Fitting a minibinder to a histidine-containing phosphotransfer protein

The site on this histidine-containing phosphotransfer protein, from the mulberry family, poses a mixed chemical problem. Its helices present greasy side chains beside small glycines and serines, with acidic and basic residues among them. A binder has to cover the nonpolar surface without stranding a charge away from water. None of these binders was made or tested, and all structures and binding effects are predictions.

Target sequence: MEPNSTDPLREQLAIMRNSLLDEKMLDIHFRLLETLELENKEKPNFVEDTMNMYFESSAEKIAIFEDALENPPSDFSDLKRHIYQFKGSSGSVGAIKVMNEVVRLIECIDKGDIEGAKIVVQHIKKERDTLEGRLEPYFQVSFRSNYQKSIFDSLY

Starting binder: MEDIIEKIIELLEKLAKNPSLKYFVDKYIPEVKKIVDDDDDDDEEKKLILDGMMFFLSFIIFKLKDKN

Folding the sequences together gives this model.
């Protein structure tokens, strides 16, 4: 029998994360973030902080995409710079559904298909918002787990 | 381009010093190589993708050093 040192909340977190991995909402890069958090006990909110930074950055990128497509510039090189940077950041946190839509955005821009690009930007926004919403209950469980551990540690 | 790659490798090597993280870091290194070796992207596009990756790796390392 494996020692039962894990609380039920940690088991719930693993189930939630495995569901997100199985659905391809996230990939193994998210597991790296989880491992970093476990190895750094003084950073109990590391995964949440990292993903919130990604969500803030992605919201800024999406606004840039929307503005550029509604008021197209004479030169799309600046827009493409933001798109490629966003592809890299999405891959880095494991947001593979968002990244796949970013690839489709690149294809639209390369074809000059501005109306298609507008549609893809809305798909990017949907996938980004869906991922954020799916992670919200994960972080709520993570917060409860950390709070229970903090109370336990203060008793000893 | 080589400056960005070198910095990313340095960050990954710092993470890999922790044996618990080495497996995950070893998965990250081939992703960098895929970006570099992709014949469909030109060098400027590769640099921009690596910039996005670099930003988040640097953020990760910074948060790990934060004593908060």
């Amino acid at each position: 029998m494996e020692p039962n040192s894990t609380d039920p909340l940690r088991e719930q977190l693993a189930i939630m994360r495995n569901s997100l991995l199985d659905e391809k909402m996230l990939d193994i890069h998210f597991r790296l973030l989880e491992t970093l958090e476990l190895e750094n006990k003084e950073k109990p909110n590391f995964v949440e902080d990292t993903m919130n930074m990604y969500f803030e950055s992605s919201a800024e990128k999406i606004a840039i995409f929307e503005d550029a497509l509604e008021n197209p510039p004479s030169d799309f090189s600046d827009l493409k710079r933001h798109i490629y940077q966003f592809k890299g950041s999405s891959g880095s946190v494991g947001a593979i559904k968002v990244m796949n839509e970013v690839v489709r955005l690149i294809e639209c821009i390369d074809k000059g298909d501005i109306e298609g690009a507008k549609i893809v930007v809305q798909h990017i926004k949907k996938e980004r918002d869906t991922l954020e919403g799916r992670l919200e209950p994960y972080f709520q469980v993570s917060f409860r787990s950390n709070y229970q551990k903090s109370i336990f540690d203060s008793l000893y | 381009m080589e400056d960005i790659i070198e910095k990313i490798i340095e960050l990954l090597e710092k993470l890999a010093k922790n044996p618990s993280l080495k497996y995950f870091v070893d998965k990250y290194i081939p992703e960098v190589k895929k970006i570099v070796d992709d014949d469909d992207d030109d060098d400027e596009e590769k640099k921009l993708i690596l910039d996005g990756m670099m930003f988040f790796l640097s953020f990760i390392i910074f948060k790990l050093k934060d004593k908060n």

The binder met the target mainly through its second and third helices. Every swap was made in the binder, starting from the best design so far, called the parent.

The first mutant changed Gly52 to Tyr, where the third helix grazed target Gln85, Gly88, Ser89 and Ser92. Engagement with the target likely faded. No reliable pose emerged, perhaps because the close approach left no room for a ring.

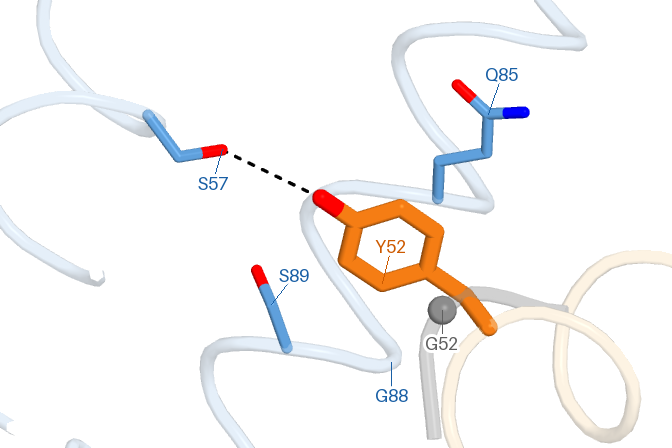
Gly52 to Tyr near target Gln85, Gly88 and Ser89, with the old residue gray, the new one orange and the target's residues blue. In every panel, a dashed line is a polar contact in that particular model; some don't hold up in repeat predictions, and the text doesn't count them.

Next came Met53 to His and Lys63 to Phe. The methionine had brushed target Gly88, Ser89 and Ser92, while the lysine lay against target Phe46 and formed a salt bridge with Asp49. Predicted binding was about level, and the parent stayed. His53 hydrogen-bonded to the backbone of target Gly88, and Phe63 rested on target Lys43 and Phe46. These gains may have offset losing the salt bridge and binder Tyr28's hydrogen bond to target Ser92.

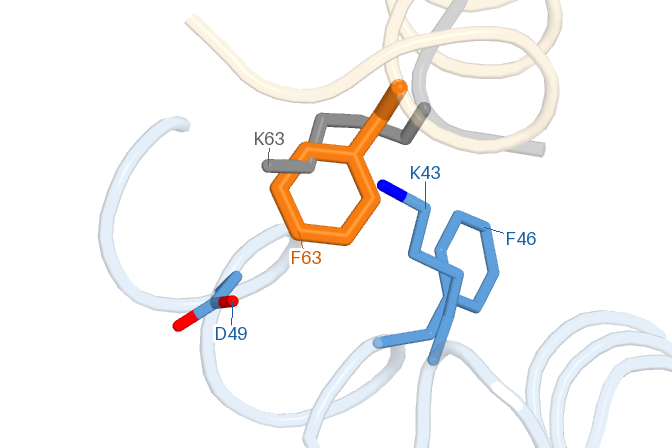
Lys63 to Phe, with target Lys43, Phe46 and Asp49.

Glu45 to Ile replaced a third-helix residue that leaned on target Tyr84 and hydrogen-bonded to it. The model made this a better binder, and it became the parent. Isoleucine kept only the packing, suggesting that covering the ring mattered more here than the hydrogen bond.

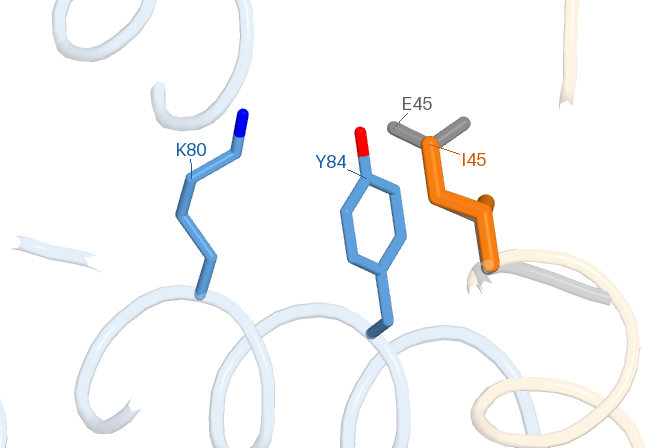
Glu45 to Ile, with target Lys80 and Tyr84.

Another mutant combined Asn18 to Lys, Glu31 to His and Asp66 to Ser. Loop residue Asn18 had no steady partner, Glu31 skimmed target His29, and Asp66 made a backbone hydrogen bond to target Lys43. Engagement likely weakened. His31 settled against target His29 and Gly91, Lys18 grazed target Asn40, and the backbone bond survived, so the contacts do not explain the decline.

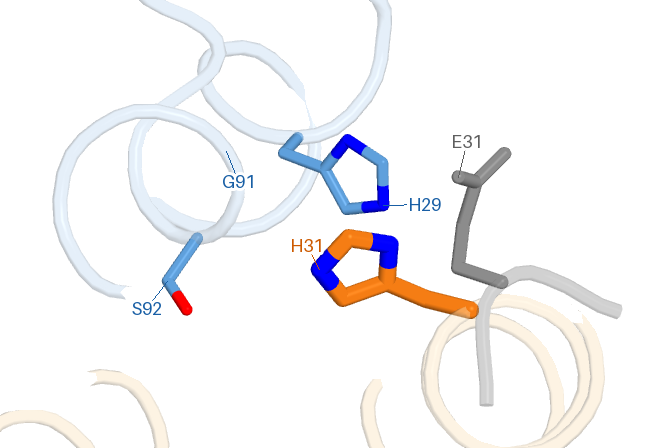
Glu31 to His, with target His29, Gly91 and Ser92.

Ser20 to Asn was paired with Met53 to Thr. The serine sat against target Glu39, and the methionine lightly met target Gly88, Ser89 and Ser92. The prediction was a large step back, with no dependable pose. Both new residues favor helices less than methionine does, though neither swap could be blamed individually.

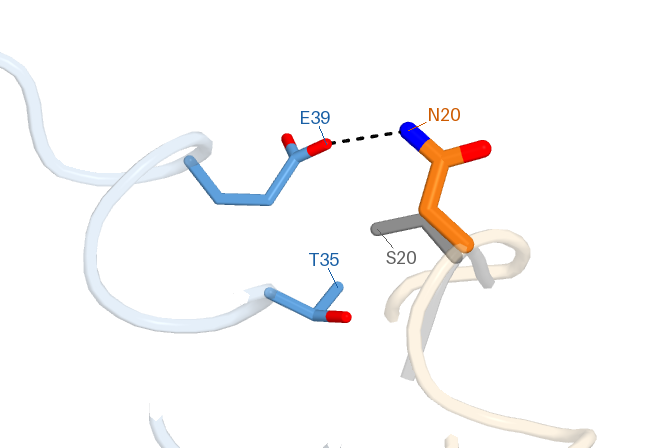
Ser20 to Asn, with target Thr35 and Glu39.

Ile49 to Lys, Phe59 to Glu and Asp66 to Arg came together. Ile49 had covered target Tyr84, Phe59 lay across target Asp49, Thr50 and Met53, and Asp66 held target Lys43 through a backbone bond. The result was a far poorer predicted binder that could not be placed with confidence. Plausibly, trading nonpolar packing for charges was costly, especially with an acid beside target Asp49.

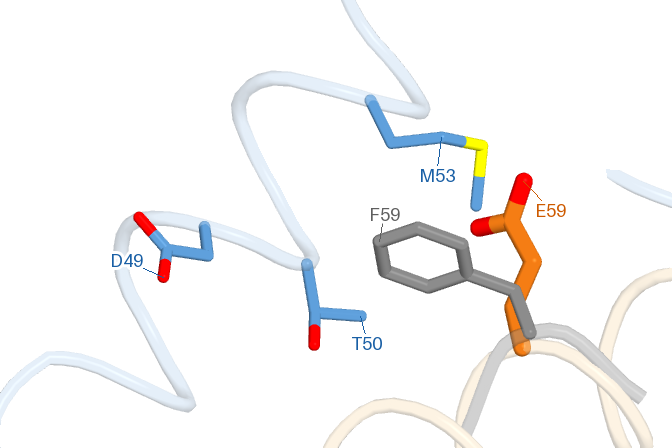
Phe59 to Glu, laid onto the parent's pose, with target Asp49, Thr50 and Met53.

The next swaps were Leu21 to Lys, Tyr28 to Trp and Ile60 to Asn. Leu21 had touched target Leu36, and Ile60 target Phe46. Tyr28 lay against target His29, Leu32 and Ser92, bonding to the serine's backbone. Engagement likely fell sharply, and the pose was uncertain. Lost hydrophobic contact or the bulkier ring could have been responsible.

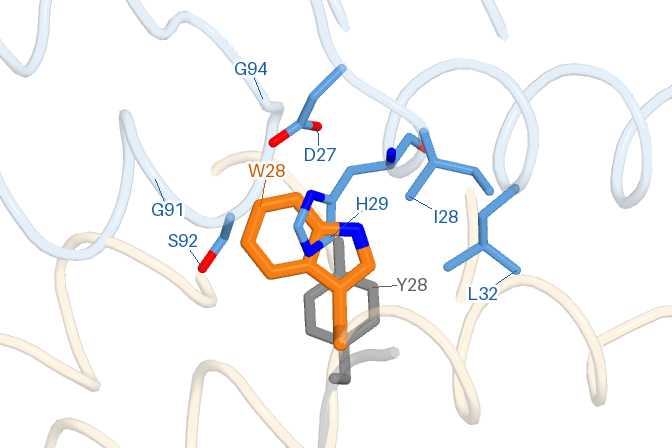
Tyr28 to Trp, laid onto the parent's pose, with target His29, Leu32, Gly91 and Ser92.

Glu31 to His returned alongside Phe56 to Met. Glu31 had only skimmed target His29, while Phe56 pressed on target Thr50, Ser92 and Val93. Predicted binding improved, and both swaps were carried forward. His31 stacked against target His29, and Met56 reached target Tyr54, Ser89, Ser92 and Val93. A flexible chain may fit this patch better than a rigid ring, but the two effects were not separated.

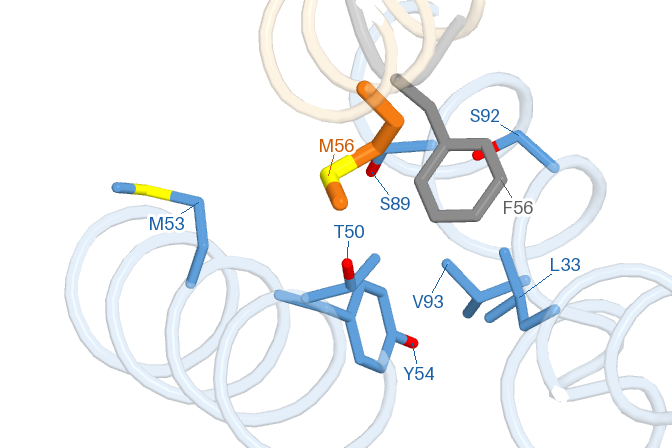
Phe56 to Met, with target Thr50, Tyr54, Ser89, Ser92 and Val93.

Ile45 to Glu then accompanied Leu48 to Arg. Both old residues rested on target Tyr84, and the leucine also on Arg81. The pair gave a better predicted binder and became the parent. Glu45 regained its hydrogen bond and formed a salt bridge with target Lys80, while Arg48 kept the leucine's partners. Since isoleucine had beaten glutamate earlier, the acid's value may depend on its surroundings, including the arginine a turn away.

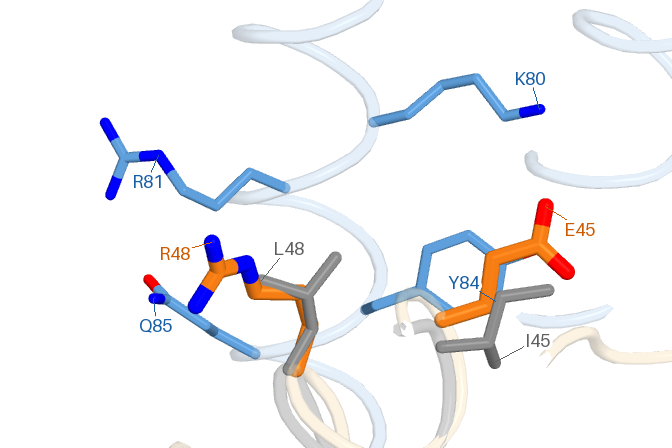
Leu48 to Arg and Ile45 to Glu, with target Lys80, Arg81 and Tyr84.

Leu57 to Tyr was tried with Lys63 to Tyr. Leu57 had no steady target contact, whereas Lys63 had its salt bridge with target Asp49, packing on Phe46 and a backbone bond to Lys43. Engagement likely dropped steeply. Tyr57 hardly reached target Ser92, and Tyr63 lay on all three of the lysine's partners but kept only a hydrogen bond to Asp49 as a polar link.

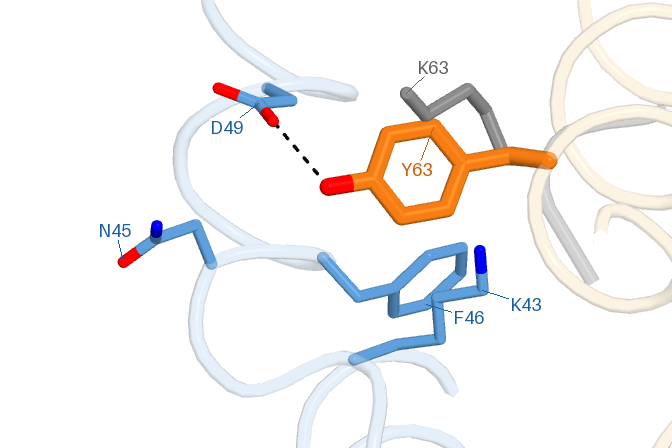
Lys63 to Tyr, with target Lys43, Asn45, Phe46 and Asp49.

Lys63 to Tyr was then made alone, replacing the same links to target Lys43, Phe46 and Asp49. It was a predicted regression, though a smaller one. The tyrosine made the same contacts as before, which apparently did not repay the lost salt bridge in this parent. The comparison also suggests that Tyr57 had added harm.

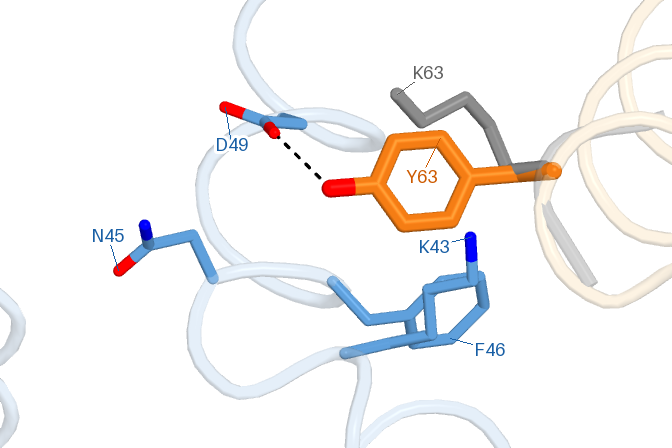
Lys63 to Tyr as a single swap, with target Lys43, Phe46 and Asp49.

Asn18 to Lys joined Lys63 to Tyr in another mutant. Asn18 now grazed target Glu39, and Lys63 still paired with target Asp49. This was modelled as a poorer binder than the parent. Lys18 hydrogen-bonded to target Asn40 and Tyr63 kept the backbone bond, but binder Ile60 lost touch with target Leu33 and Thr50, which may have contributed.

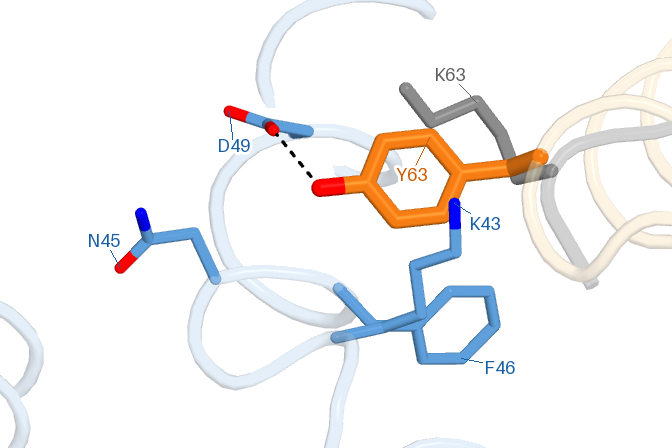
Lys63 to Tyr in the double mutant, with target Lys43, Phe46 and Asp49.

Phe24 to Thr altered a second-helix residue that spanned target Ile28, Arg31, Leu32 and Thr35. Engagement likely faded a great deal. Threonine reached only Leu32, and binder Met56 slipped off target Ser92. A small polar side chain probably could not cover this broad surface.

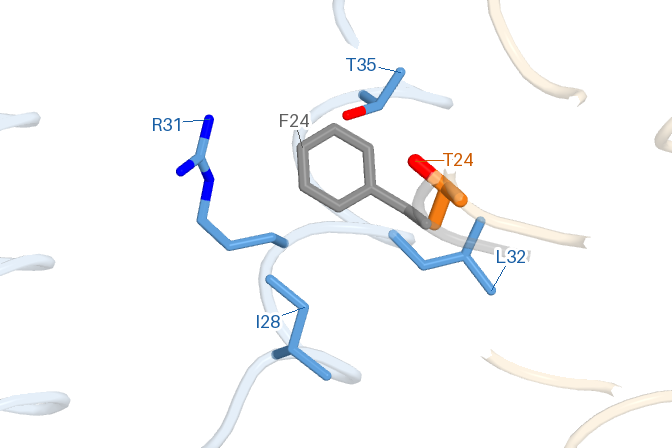
Phe24 to Thr, with target Ile28, Arg31, Leu32 and Thr35.

Lys17 to Glu, Asp51 to Glu and Leu57 to Tyr followed. Of the old residues, only Asp51 met the target, faintly, at Gln85. The prediction was a large regression. Glu51 hydrogen-bonded to target Gln85, Tyr57 lay on target Ser92, and Glu17 found no steady partner. Those contacts leave the loss unexplained, though Tyr57 was again present.

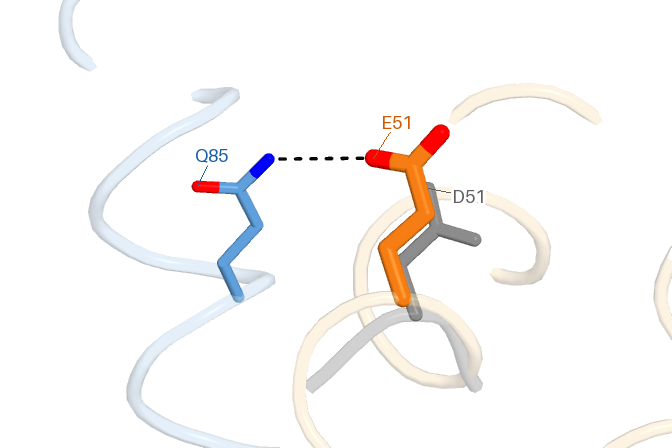
Asp51 to Glu, with target Gln85.

Leu21 to Asn was combined with Asp51 to Glu and Lys63 to Tyr. The leucine had touched target Thr35 and Leu36, the aspartate brushed target Gln85, and the lysine bridged to target Asp49. Together they made a better predicted binder, the new parent. Asn21 stayed on target Leu36 and hydrogen-bonded to Asn40, the longer Glu51 bonded to target Gln85, and Tyr63 to target Asp49. Because Tyr63 alone had done worse, the gain probably needed one or both companions.

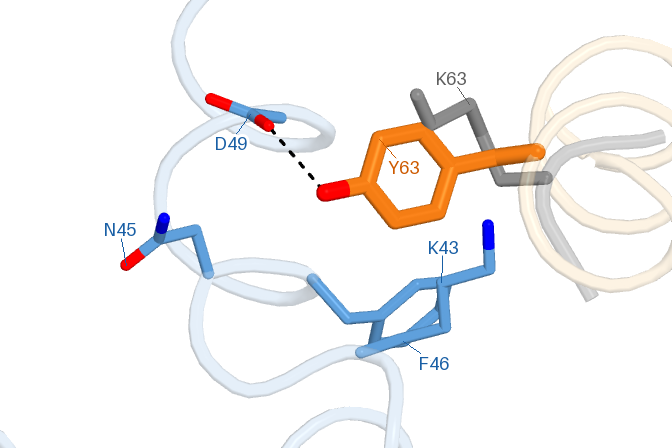
Lys63 to Tyr in the triple mutant, with target Lys43, Phe46 and Asp49.

Asp41 to Tyr came with Leu57 to Tyr. The loop aspartate had skimmed target Tyr84 and Lys87, and the leucine had no steady partner. Engagement likely faded. Tyr41 rested on target Tyr84, Tyr57 made no lasting contact, and binder Tyr28 regained target His29 and Ser92. The added contacts do not account for the decline.

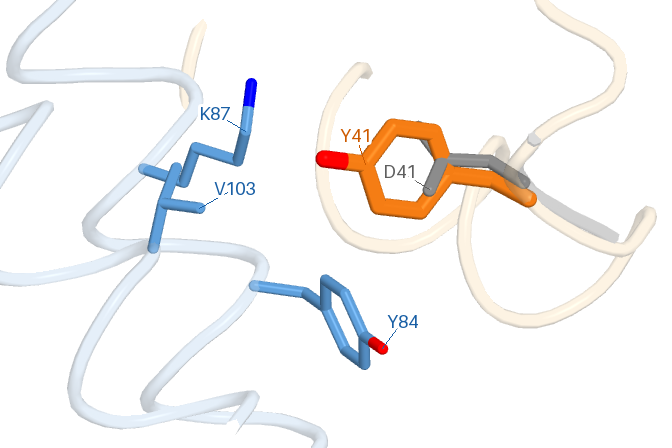
Asp41 to Tyr, with target Tyr84, Lys87 and Val103.

The best design overall was therefore the parent carrying Asn21, His31, Arg48, Glu51, Met56 and Tyr63. It was predicted to bind far better than the start, with a confidently modelled interface.

Final binder: MEDIIEKIIELLEKLAKNPSNKYFVDKYIPHVKKIVDDDDDDDEEKKRILEGMMFMLSFIIFYLKDKN

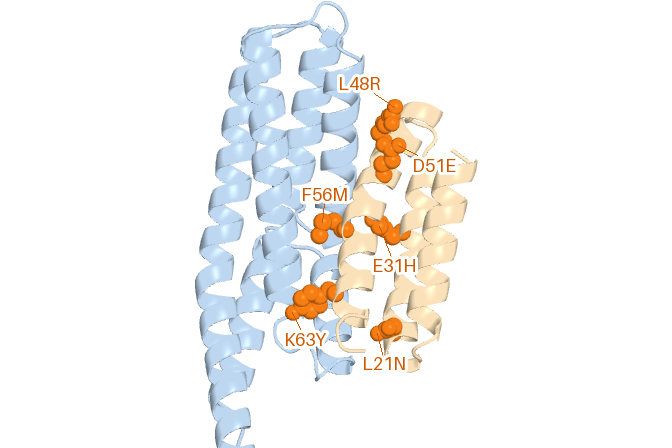
The final complex, with the target pale blue, the binder pale orange and side chains that differ from the start as orange spheres.

For this target, the predictions favor a nonpolar core: a large ring at binder position 24 over target Leu32, Met56 against target Tyr54 and Val93, Phe59 over target Met53, and Ile60 and Leu64 on target Phe46. On target Tyr84, they favor side chains long enough to cover the ring at binder positions 45, 48 and 49, with Glu45 and Arg48 succeeding together. Around this core, they favor hydrogen bonds from binder Asn21, His31, Glu51 and Tyr63 to target Asn40, His29, Gln85 and Asp49 respectively, though each was favored only in combination, and lysine otherwise held up well at 63.

The predictions argue against a bulky replacement for binder Gly52 or a small polar one for Phe24. Less certainly, since these swaps came in groups, they discourage tyrosine at binder position 57 and charged or polar residues at 49, 59 and 60.